The target is the ribonuclease P protein component from Helicobacter: MQSLKTKQDFDFVYKRGKRIYAKSFLIYVLKNQKQETFLGLSVSKKIGIACRRNQIKRRFRAICHLHQNKLQSLSLIIVPKIEILASSFSDLENDFLKCIKFFSKQQDF

The starting antibody Fv has a heavy chain (HC) and a light chain (LC), each numbered sequentially: VH: QVQLQESGPGLVKPSETLSLTCTVSGFSISSDDWHWVRQAPGKGLEWLGVIKYNGKTKYNTPFTSRLTISVDTSKNQFSLKLSSVTAADTAVYYCAREEAYSFDHWGQGTLVTVSS VL: EIVLTQSPDFQSVTPKEKVTITCRASQSLEAGLHWYQQKPDQSPKLLIKHVSFLASGIPSRFSGSGSGTDFTLTINSLEAEDAATYYCQQSDSYPWTFGQGTKLEIK

Structure prediction before any mutation:
């Protein structure tokens, strides 16, 4: 699992990725051709102070690591909403997996 | 602001090909997925098919042998061809933009009547 | 193919009342359930996407809920301009399908 690094990498996923709305975050999902998972985390300063934002980032990195066998060849951007401050790790994990499963069902072309 | 406009003949003879064009303005057609939906007079909405940003298509089961959706990026248009039409194909035809797996923008619709 | 069945087919309602429309899917849906409003001689308009998310510009009196096979559109204090036909739509799997519609009229 690797991070999205450049503005160009983020812009490509924003433009080409499918948007899926969850209770406490928005996720962009794109099938890539690199046999690798790429993760971007876009956490607004409106969410909270730096330590809170870093905690949120660590939670999503942990979720993606735990389920990386389901994320093969996906490029992801996760954009948390303010509601995430009231969400448990289990809530985020369940919602994340629903988004991935939903996306995967659409890839039968 | 994204705007969609359907165009084409309003009357088509049975057994002929229904052909419609959707002109997209305010956005590039090559960055999204584009759909056709129809509605027979007094009836509900029926999904016909999609052309994805990568050129791949998917059609609703009854139309797989008769329907072609294509894109012309130079004109910022996508089109519908439905062959071997009958009176059952009389409907208002809508083009629609997909955003987040739903239809956030629709054309005004164009009535196509199939009659001798 | 996933069949969507709406209830009721038709409802005549007094302004300011709460209106509930249901949509039942023939198979469990993950996230791809959306609602549209269509007024006479107009194109459909997206109201709610992904079960519960209001589309841009939609009044807060509209809400959506549900999971699995059972979904609900609620209008909390009906306005006269809400007289229309309402459709649910699924995008959970191809072919994408619509419910048969629910027509709301004002008494």
């Amino acid at each position: 699992m690797q991070s999205l690094k450049t503005k160009q990498d983020f812009d490509f996923v924003y433009k080409r990725g499918k948007r899926i709305y969850a209770k406490s975050f928005l996720i962009y999902v794109l099938k890539n051709q690199k046999q690798e998972t790429f993760l971007g985390l876009s956490v607004s300063k409106k969410i909270g102070i730096a330590c809170r934002r870093n905690q949120i980032k660590r939670r999503f990195r942990a979720i993606c690591h735990l389920h990386q066998n389901k994320l093969q060849s996906l490029s992801l951007i996760i954009v948390p909403k303010i509601e995430i401050l009231a969400s448990s790790f289990s809530d985020l994990e369940n919602d994340f997996l629903k988004c991935i499963k939903f996306f995967s069902k659409q890839q039968d072309f | 602001q994204v705007q969609l406009q359907e165009s084409g003949p309003g009357l088509v003879k049975p057994s002929e090909t229904l052909s419609l064009t959707c002109t997209v303005s305010g956005f590039s057609i090559s960055s999204d997925d584009w759909h056709w939906v129809r509605q027979a007079p007094g009836k509900g909405l029926e999904w016909l098919g999609v052309i994805k940003y990568n050129g791949k298509t998917k059609y609703n089961t009854p139309f797989t042998s008769r329907l072609t959706i294509s894109v012309d990026t130079s004109k910022n248009q996508f089109s519908l061809k439905l062959s071997s039409v009958t009176a059952a194909d009389t409907a208002v035809y809508y083009c629609a933009r997909e955003e987040a797996y739903s239809f956030d923008h629709w054309g005004q619709g164009t009535l196509v009547t199939v009659s001798s | 193919e996933i069949v969507l069945t709406q209830s009721p087919d038709f409802q005549s309602v007094t302004p300011k009342e709460k209106v509930t429309i249901t949509c039942r899917a023939s198979q469990s849906l993950e996230a791809g359930l959306h609602w549209y409003q269509q007024k006479p001689d107009q194109s459909p308009k997206l109201l709610i996407k992904h079960v519960s998310f209001l589309a841009s510009g939609i009044p807060s009196r509209f809400s959506g809920s549900g999971s699995g096979t059972d979904f609900t559109l609620t209008i909390n204090s009906l306005e006269a301009e809400d007289a229309a036909t309402y459709y649910c739509q699924q995008s959970d799997s191809y072919p994408w399908t619509f419910g048969q519609g629910t027509k709301l009229e004002i008494k």

Nothing here is measured; all structures and outcomes are computed predictions.

Does HC E98→D + Y101→F loosen the binder's predicted hold on the target? No, it is about the same. The shorter HC D98 loses the salt bridge to target K18, while HC F101 still lies against target K18, I20, F102 and Q106. Both the bridge and the tyrosine hydroxyl seem dispensable. The starting design remains the template, the best design so far, on which the next step builds.

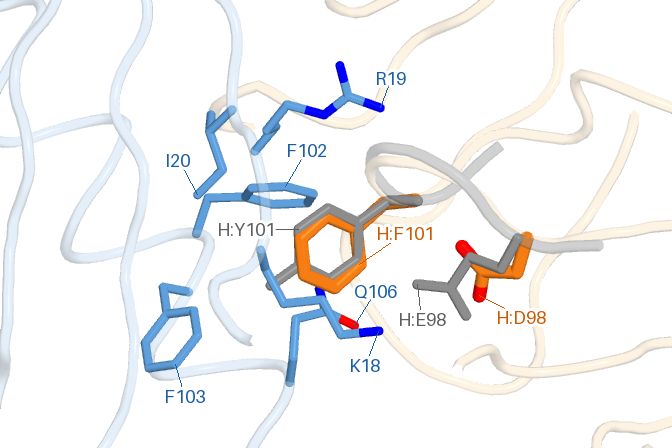
HC E98→D + Y101→F near target K18, I20, F102 and Q106, with old side chains gray, new ones orange and target residues blue. Only one of the repeated predictions is pictured each time, with dashes for its possible hydrogen bonds; a bond that most other predictions lack is treated as absent in the text.

Does HC K56→R strengthen predicted binding? No, it stays about level, and the template is unchanged. Lysine rests against target F109, whereas arginine hydrogen-bonds to that residue's backbone, and HC S31 gains contact with target K15. The trade appears even.

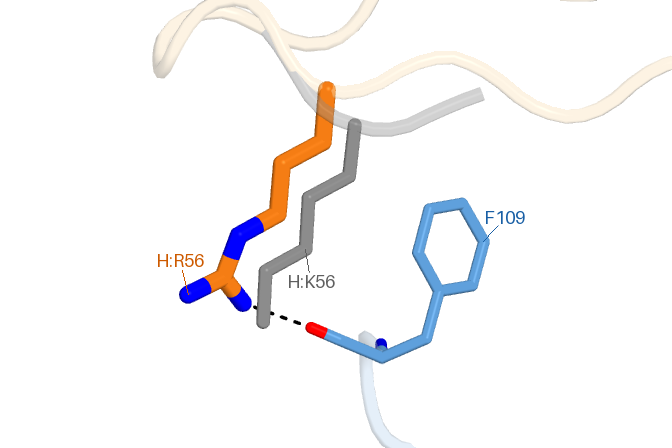
HC K56→R beside target F109.

Does LC S28→H undermine what the template does well? No, it keeps pace in the prediction, but is not adopted. Serine and histidine both merely graze target K105, which probably leaves little to gain or lose.

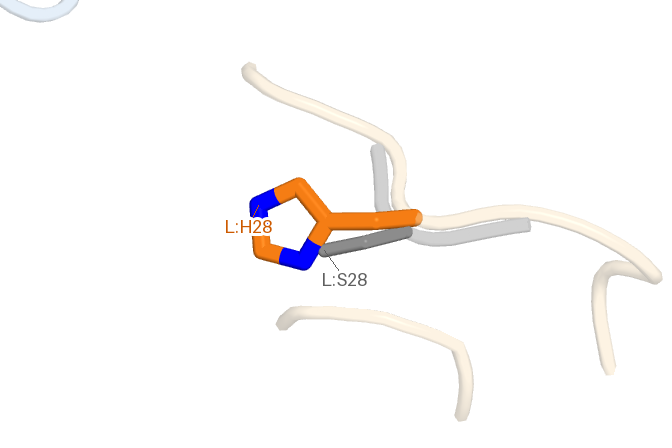
LC S28→H, with no target residue near enough to draw.

Does HC D33→E + LC A31→R reduce the modelled grip? No, it hardly shifts, so the template stands. Either acid at HC 33 pairs with target K18. LC R31 exchanges alanine's contact with target F102 for a hydrogen bond to the backbone of target Y21. Added contacts elsewhere, with target R16 and F109, bring no net benefit.

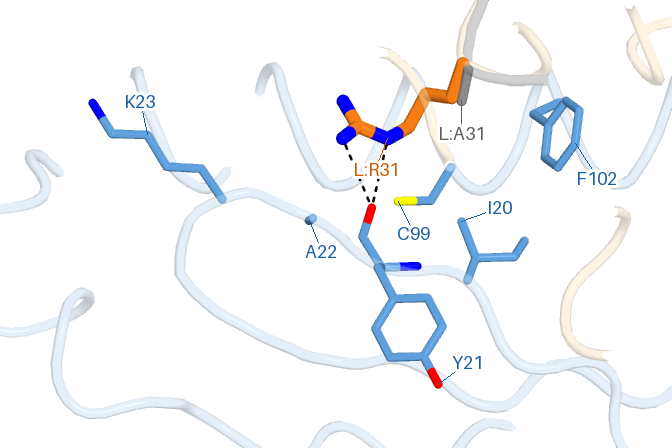
LC A31→R near target I20, Y21 and F102.

Does HC K52→V + LC G32→Y + LC F53→K + LC D92→E make for stronger predicted binding? No, it becomes far weaker, and the changes are dropped. In the template, HC K52 touches target F109, LC F53 meets target Y21 and A22, and LC D92 pairs with target K105. The variant cannot be placed reliably, so its contacts offer no explanation.

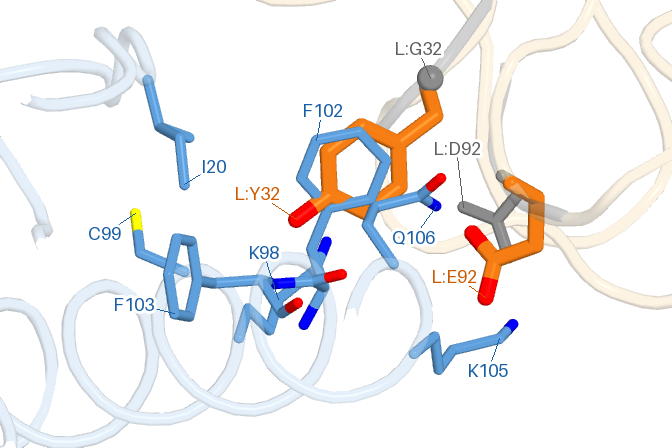
LC G32→Y + D92→E laid onto the template's pose, near target F102, K105 and Q106.

Does LC D92→E alone set the template back? No, it improves predicted binding and becomes the new template. Glutamate keeps aspartate's contact with target F102, salt bridge to K105 and backbone hydrogen bond to Q106, and now also packs against K105. Its extra methylene probably lets it lie along the lysine while preserving the charge pair.

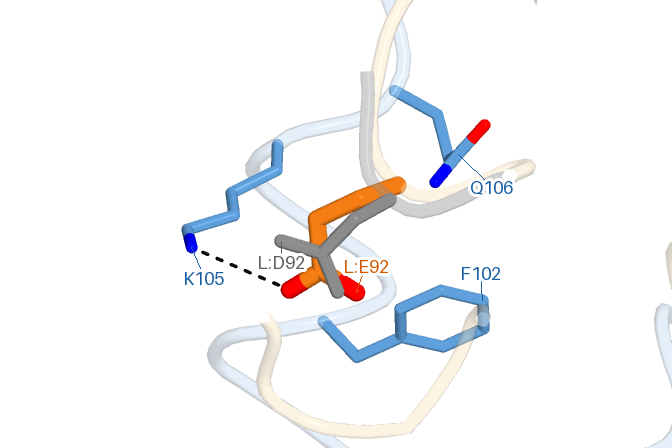
LC D92→E beside target F102, K105 and Q106.

Does HC K58→S + LC G32→A weaken the expected hold? Yes, greatly, and neither change is kept. In the template, HC K58 hydrogen-bonds to target Q107 and leans on F109, while LC G32 brushes target F102. Serine may be too short, or alanine may crowd the glycine's site, but without a dependable pose the cause stays open.

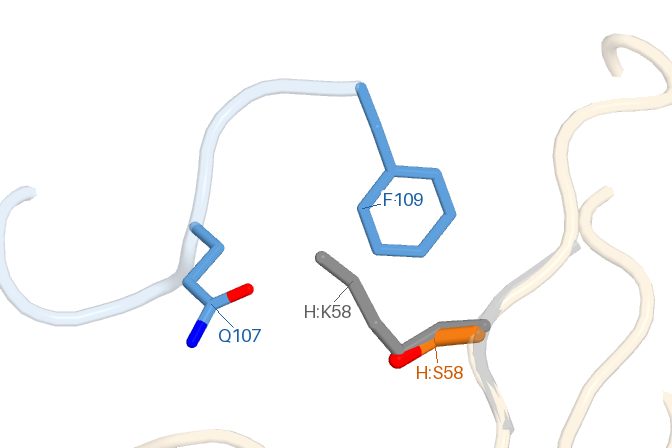
HC K58→S laid onto the template's pose, near target Q107 and F109.

Does HC K58→H + LC L29→I + LC S93→G + LC Y94→W tighten computed binding? No, it weakens, and the template stays. HC H58 hydrogen-bonds to target D108 instead of Q107. HC 58, HC 52 and LC 94 all lose their packing against target F109, while LC 29 and LC 93 had only faint contacts to begin with. Releasing that aromatic ring is a plausible cause, though no change is isolated.

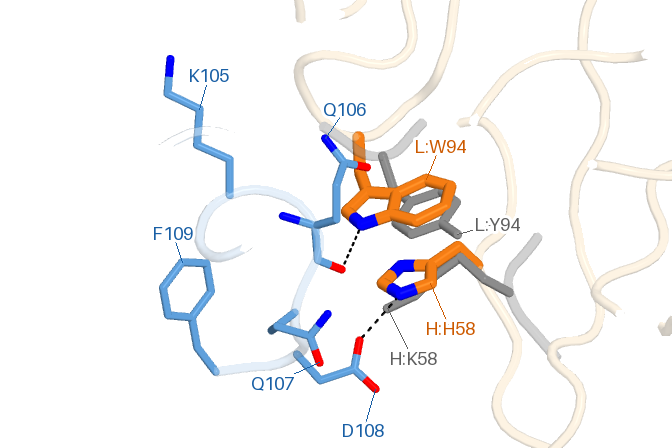
HC K58→H + LC Y94→W near target residues K105 through F109.

Does HC S31→D + K56→R + E98→D + E99→I erode the template's strengths? No, predicted binding improves, and all four are carried forward. HC D31 skims target K15 as well as R16, and HC R56 keeps contact with target F109. HC D98 and I99 give up salt bridges to target K18 and R19, respectively. An acid near K15 and R16 may help, but the contacts do not readily explain the gain.

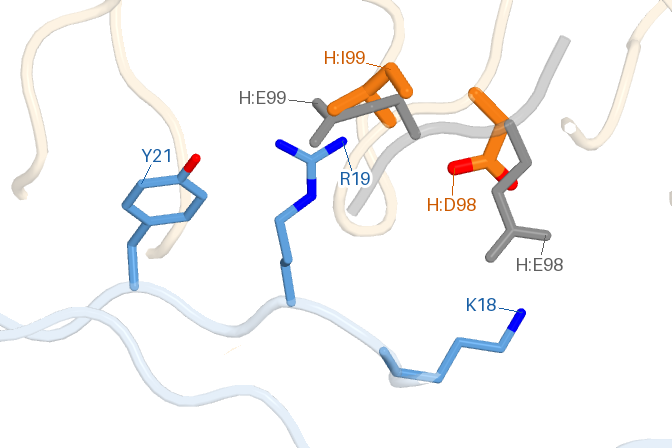
HC E98→D + E99→I near target K18, R19 and Y21.

Does HC D31→S + HC R56→K + HC I99→D + LC E92→D lessen the predicted hold? Yes, so the template is retained. HC D99 restores a salt bridge to target R19, and HC K56 still meets target F109. However, HC S31 makes no lasting contact, HC Y53 leaves target R16, and LC D92 loses the packing against target K105. Undoing the helpful glutamate at LC 92 likely contributes.

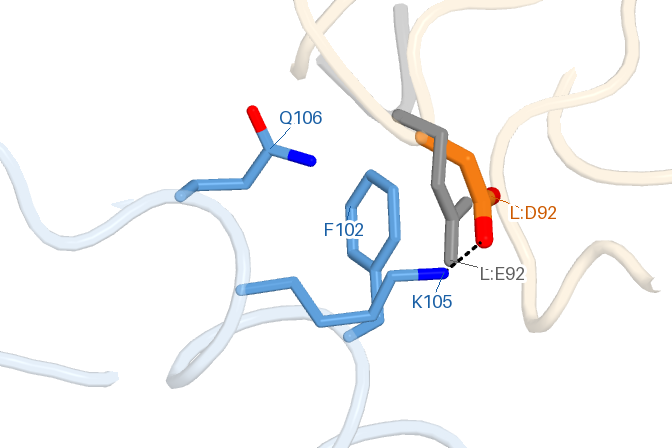
LC E92→D beside target F102, K105 and Q106.

Does HC K52→Q + LC E92→D strengthen modelled binding? No, it falls sharply, and the pair is discarded. Glutamine removes a positive charge near target K18, but both HC 52 and HC R56 lose contact with target F109. LC D92 again keeps its salt bridge to target K105 without the packing. These losses seem to outweigh any relief from repulsion.

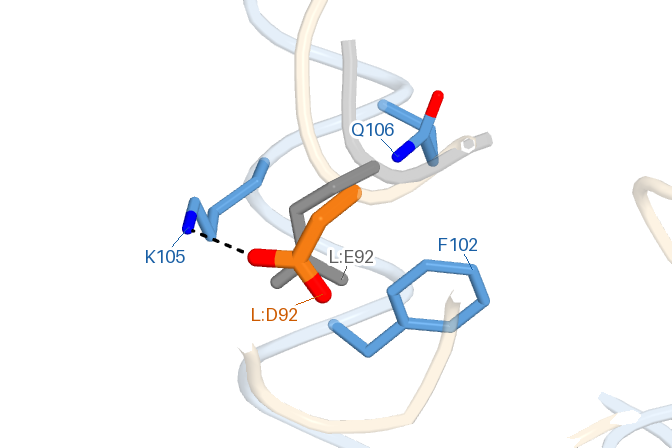
LC E92→D with target F102, K105 and Q106.

Does HC K52→R + HC N54→D + LC G32→N + LC K49→R undercut the template? Yes, predicted binding is far worse, and nothing is carried over. HC R52 keeps target F109 and adds a hydrogen bond to Q107, while LC N32 settles against target F102. However, HC D54 loses a hydrogen bond to the backbone of target F109, and LC R49 brings positive charge near target R19. Packing against target R16 and K101 also disappears, so several effects may share the blame.

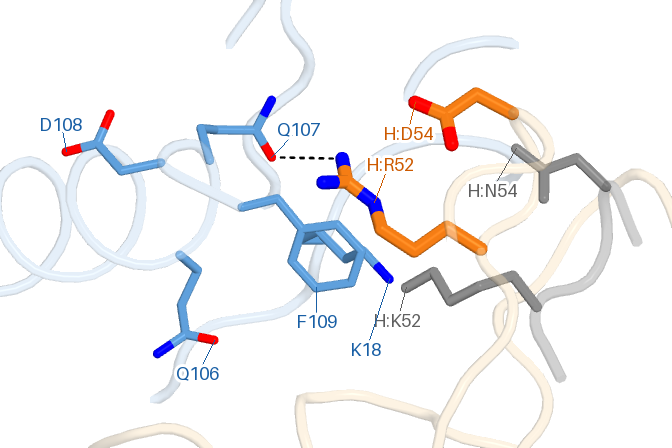
HC K52→R + N54→D near target K18, Q107 and F109.

Does LC E30→R + E92→L reduce the computed grip? Yes, drastically, and the template keeps both glutamates. Their salt bridges to target K101 and K105 vanish, and the binder adopts a different pose, with LC R30 paired to target E36 and LC L92 grazing target Q72. The two acids probably help anchor the binder on the lysine-bearing helix.

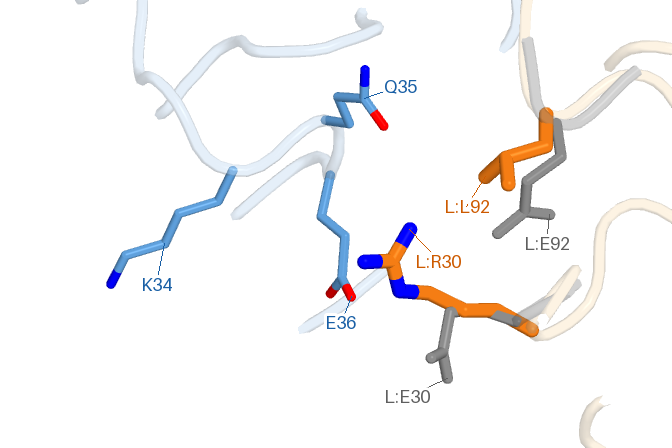
LC E30→R + E92→L, with the old binder laid onto the new pose, near target K34, Q35 and E36.

Does HC T57→S + LC G32→I + LC S91→V + LC Y94→I raise the expected affinity? No, it drops steeply, and the set is rejected. In the template, the backbone of LC S91 hydrogen-bonds to target Q106 and LC Y94 rests on target F109, while the other two positions make only glancing contact. Branched side chains may fit poorly here, but the variant's placement is too uncertain to tell.

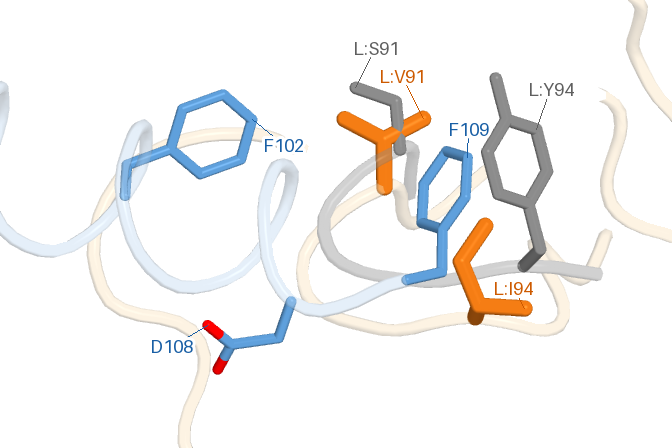
LC S91→V + Y94→I near target F102, D108 and F109.

Does LC A31→V + F53→H undermine what the template achieves? No, it is predicted to build on it, and both changes are kept. LC V31 offers target F102 a larger nonpolar side chain than alanine. LC H53 preserves phenylalanine's packing against target Y21 and K81, and its polar ring adds a hydrogen bond to K81. Either change, or both, could account for the gain.

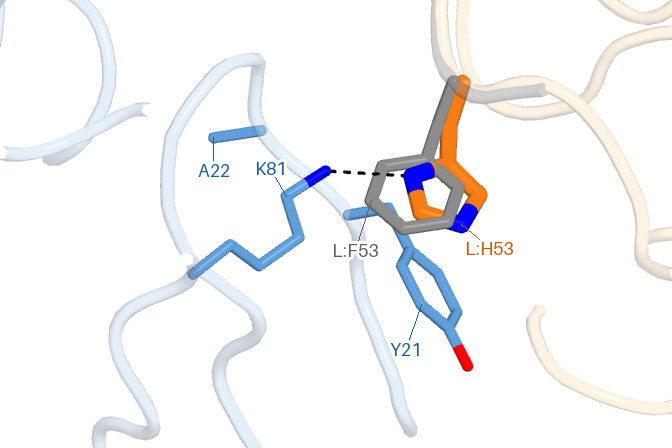
LC F53→H beside target Y21, A22 and K81.

The best design carries HC S31→D + K56→R + E98→D + E99→I and LC A31→V + F53→H + D92→E. It has a confidently modelled interface and is predicted to bind far better than the start: VH: QVQLQESGPGLVKPSETLSLTCTVSGFSISDDDWHWVRQAPGKGLEWLGVIKYNGRTKYNTPFTSRLTISVDTSKNQFSLKLSSVTAADTAVYYCARDIAYSFDHWGQGTLVTVSS VL: EIVLTQSPDFQSVTPKEKVTITCRASQSLEVGLHWYQQKPDQSPKLLIKHVSHLASGIPSRFSGSGSGTDFTLTINSLEAEDAATYYCQQSESYPWTFGQGTKLEIK

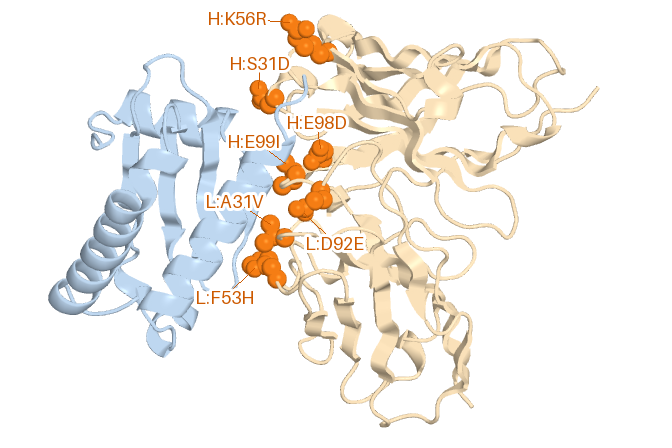
The final complex, with the target pale blue, the binder pale orange and side chains that differ from the start as orange spheres.

Against this target, the predictions favor acids facing its lysines: HC D31 at K15, aspartate or glutamate at HC 33 for K18, LC E30 at K101 and LC E92 at K105. Glutamate over aspartate at LC 92 is the only gain traced to a single change. Not every salt bridge is needed, since those from HC 98 and HC 99 can go.

They also favor packing around the target's aromatic residues. Target F102 takes an aromatic ring at HC 101 and a small nonpolar residue at LC 31, target Y21 takes the rings of LC H50 and H53, and target F109 is held by LC Y94 and the long side chains of HC K52, R56 and K58. They argue against releasing F109 or removing the acids at LC 30 and LC 92 together. Every variant that replaces HC K52 or enlarges LC G32 also fares far worse, although always alongside other changes.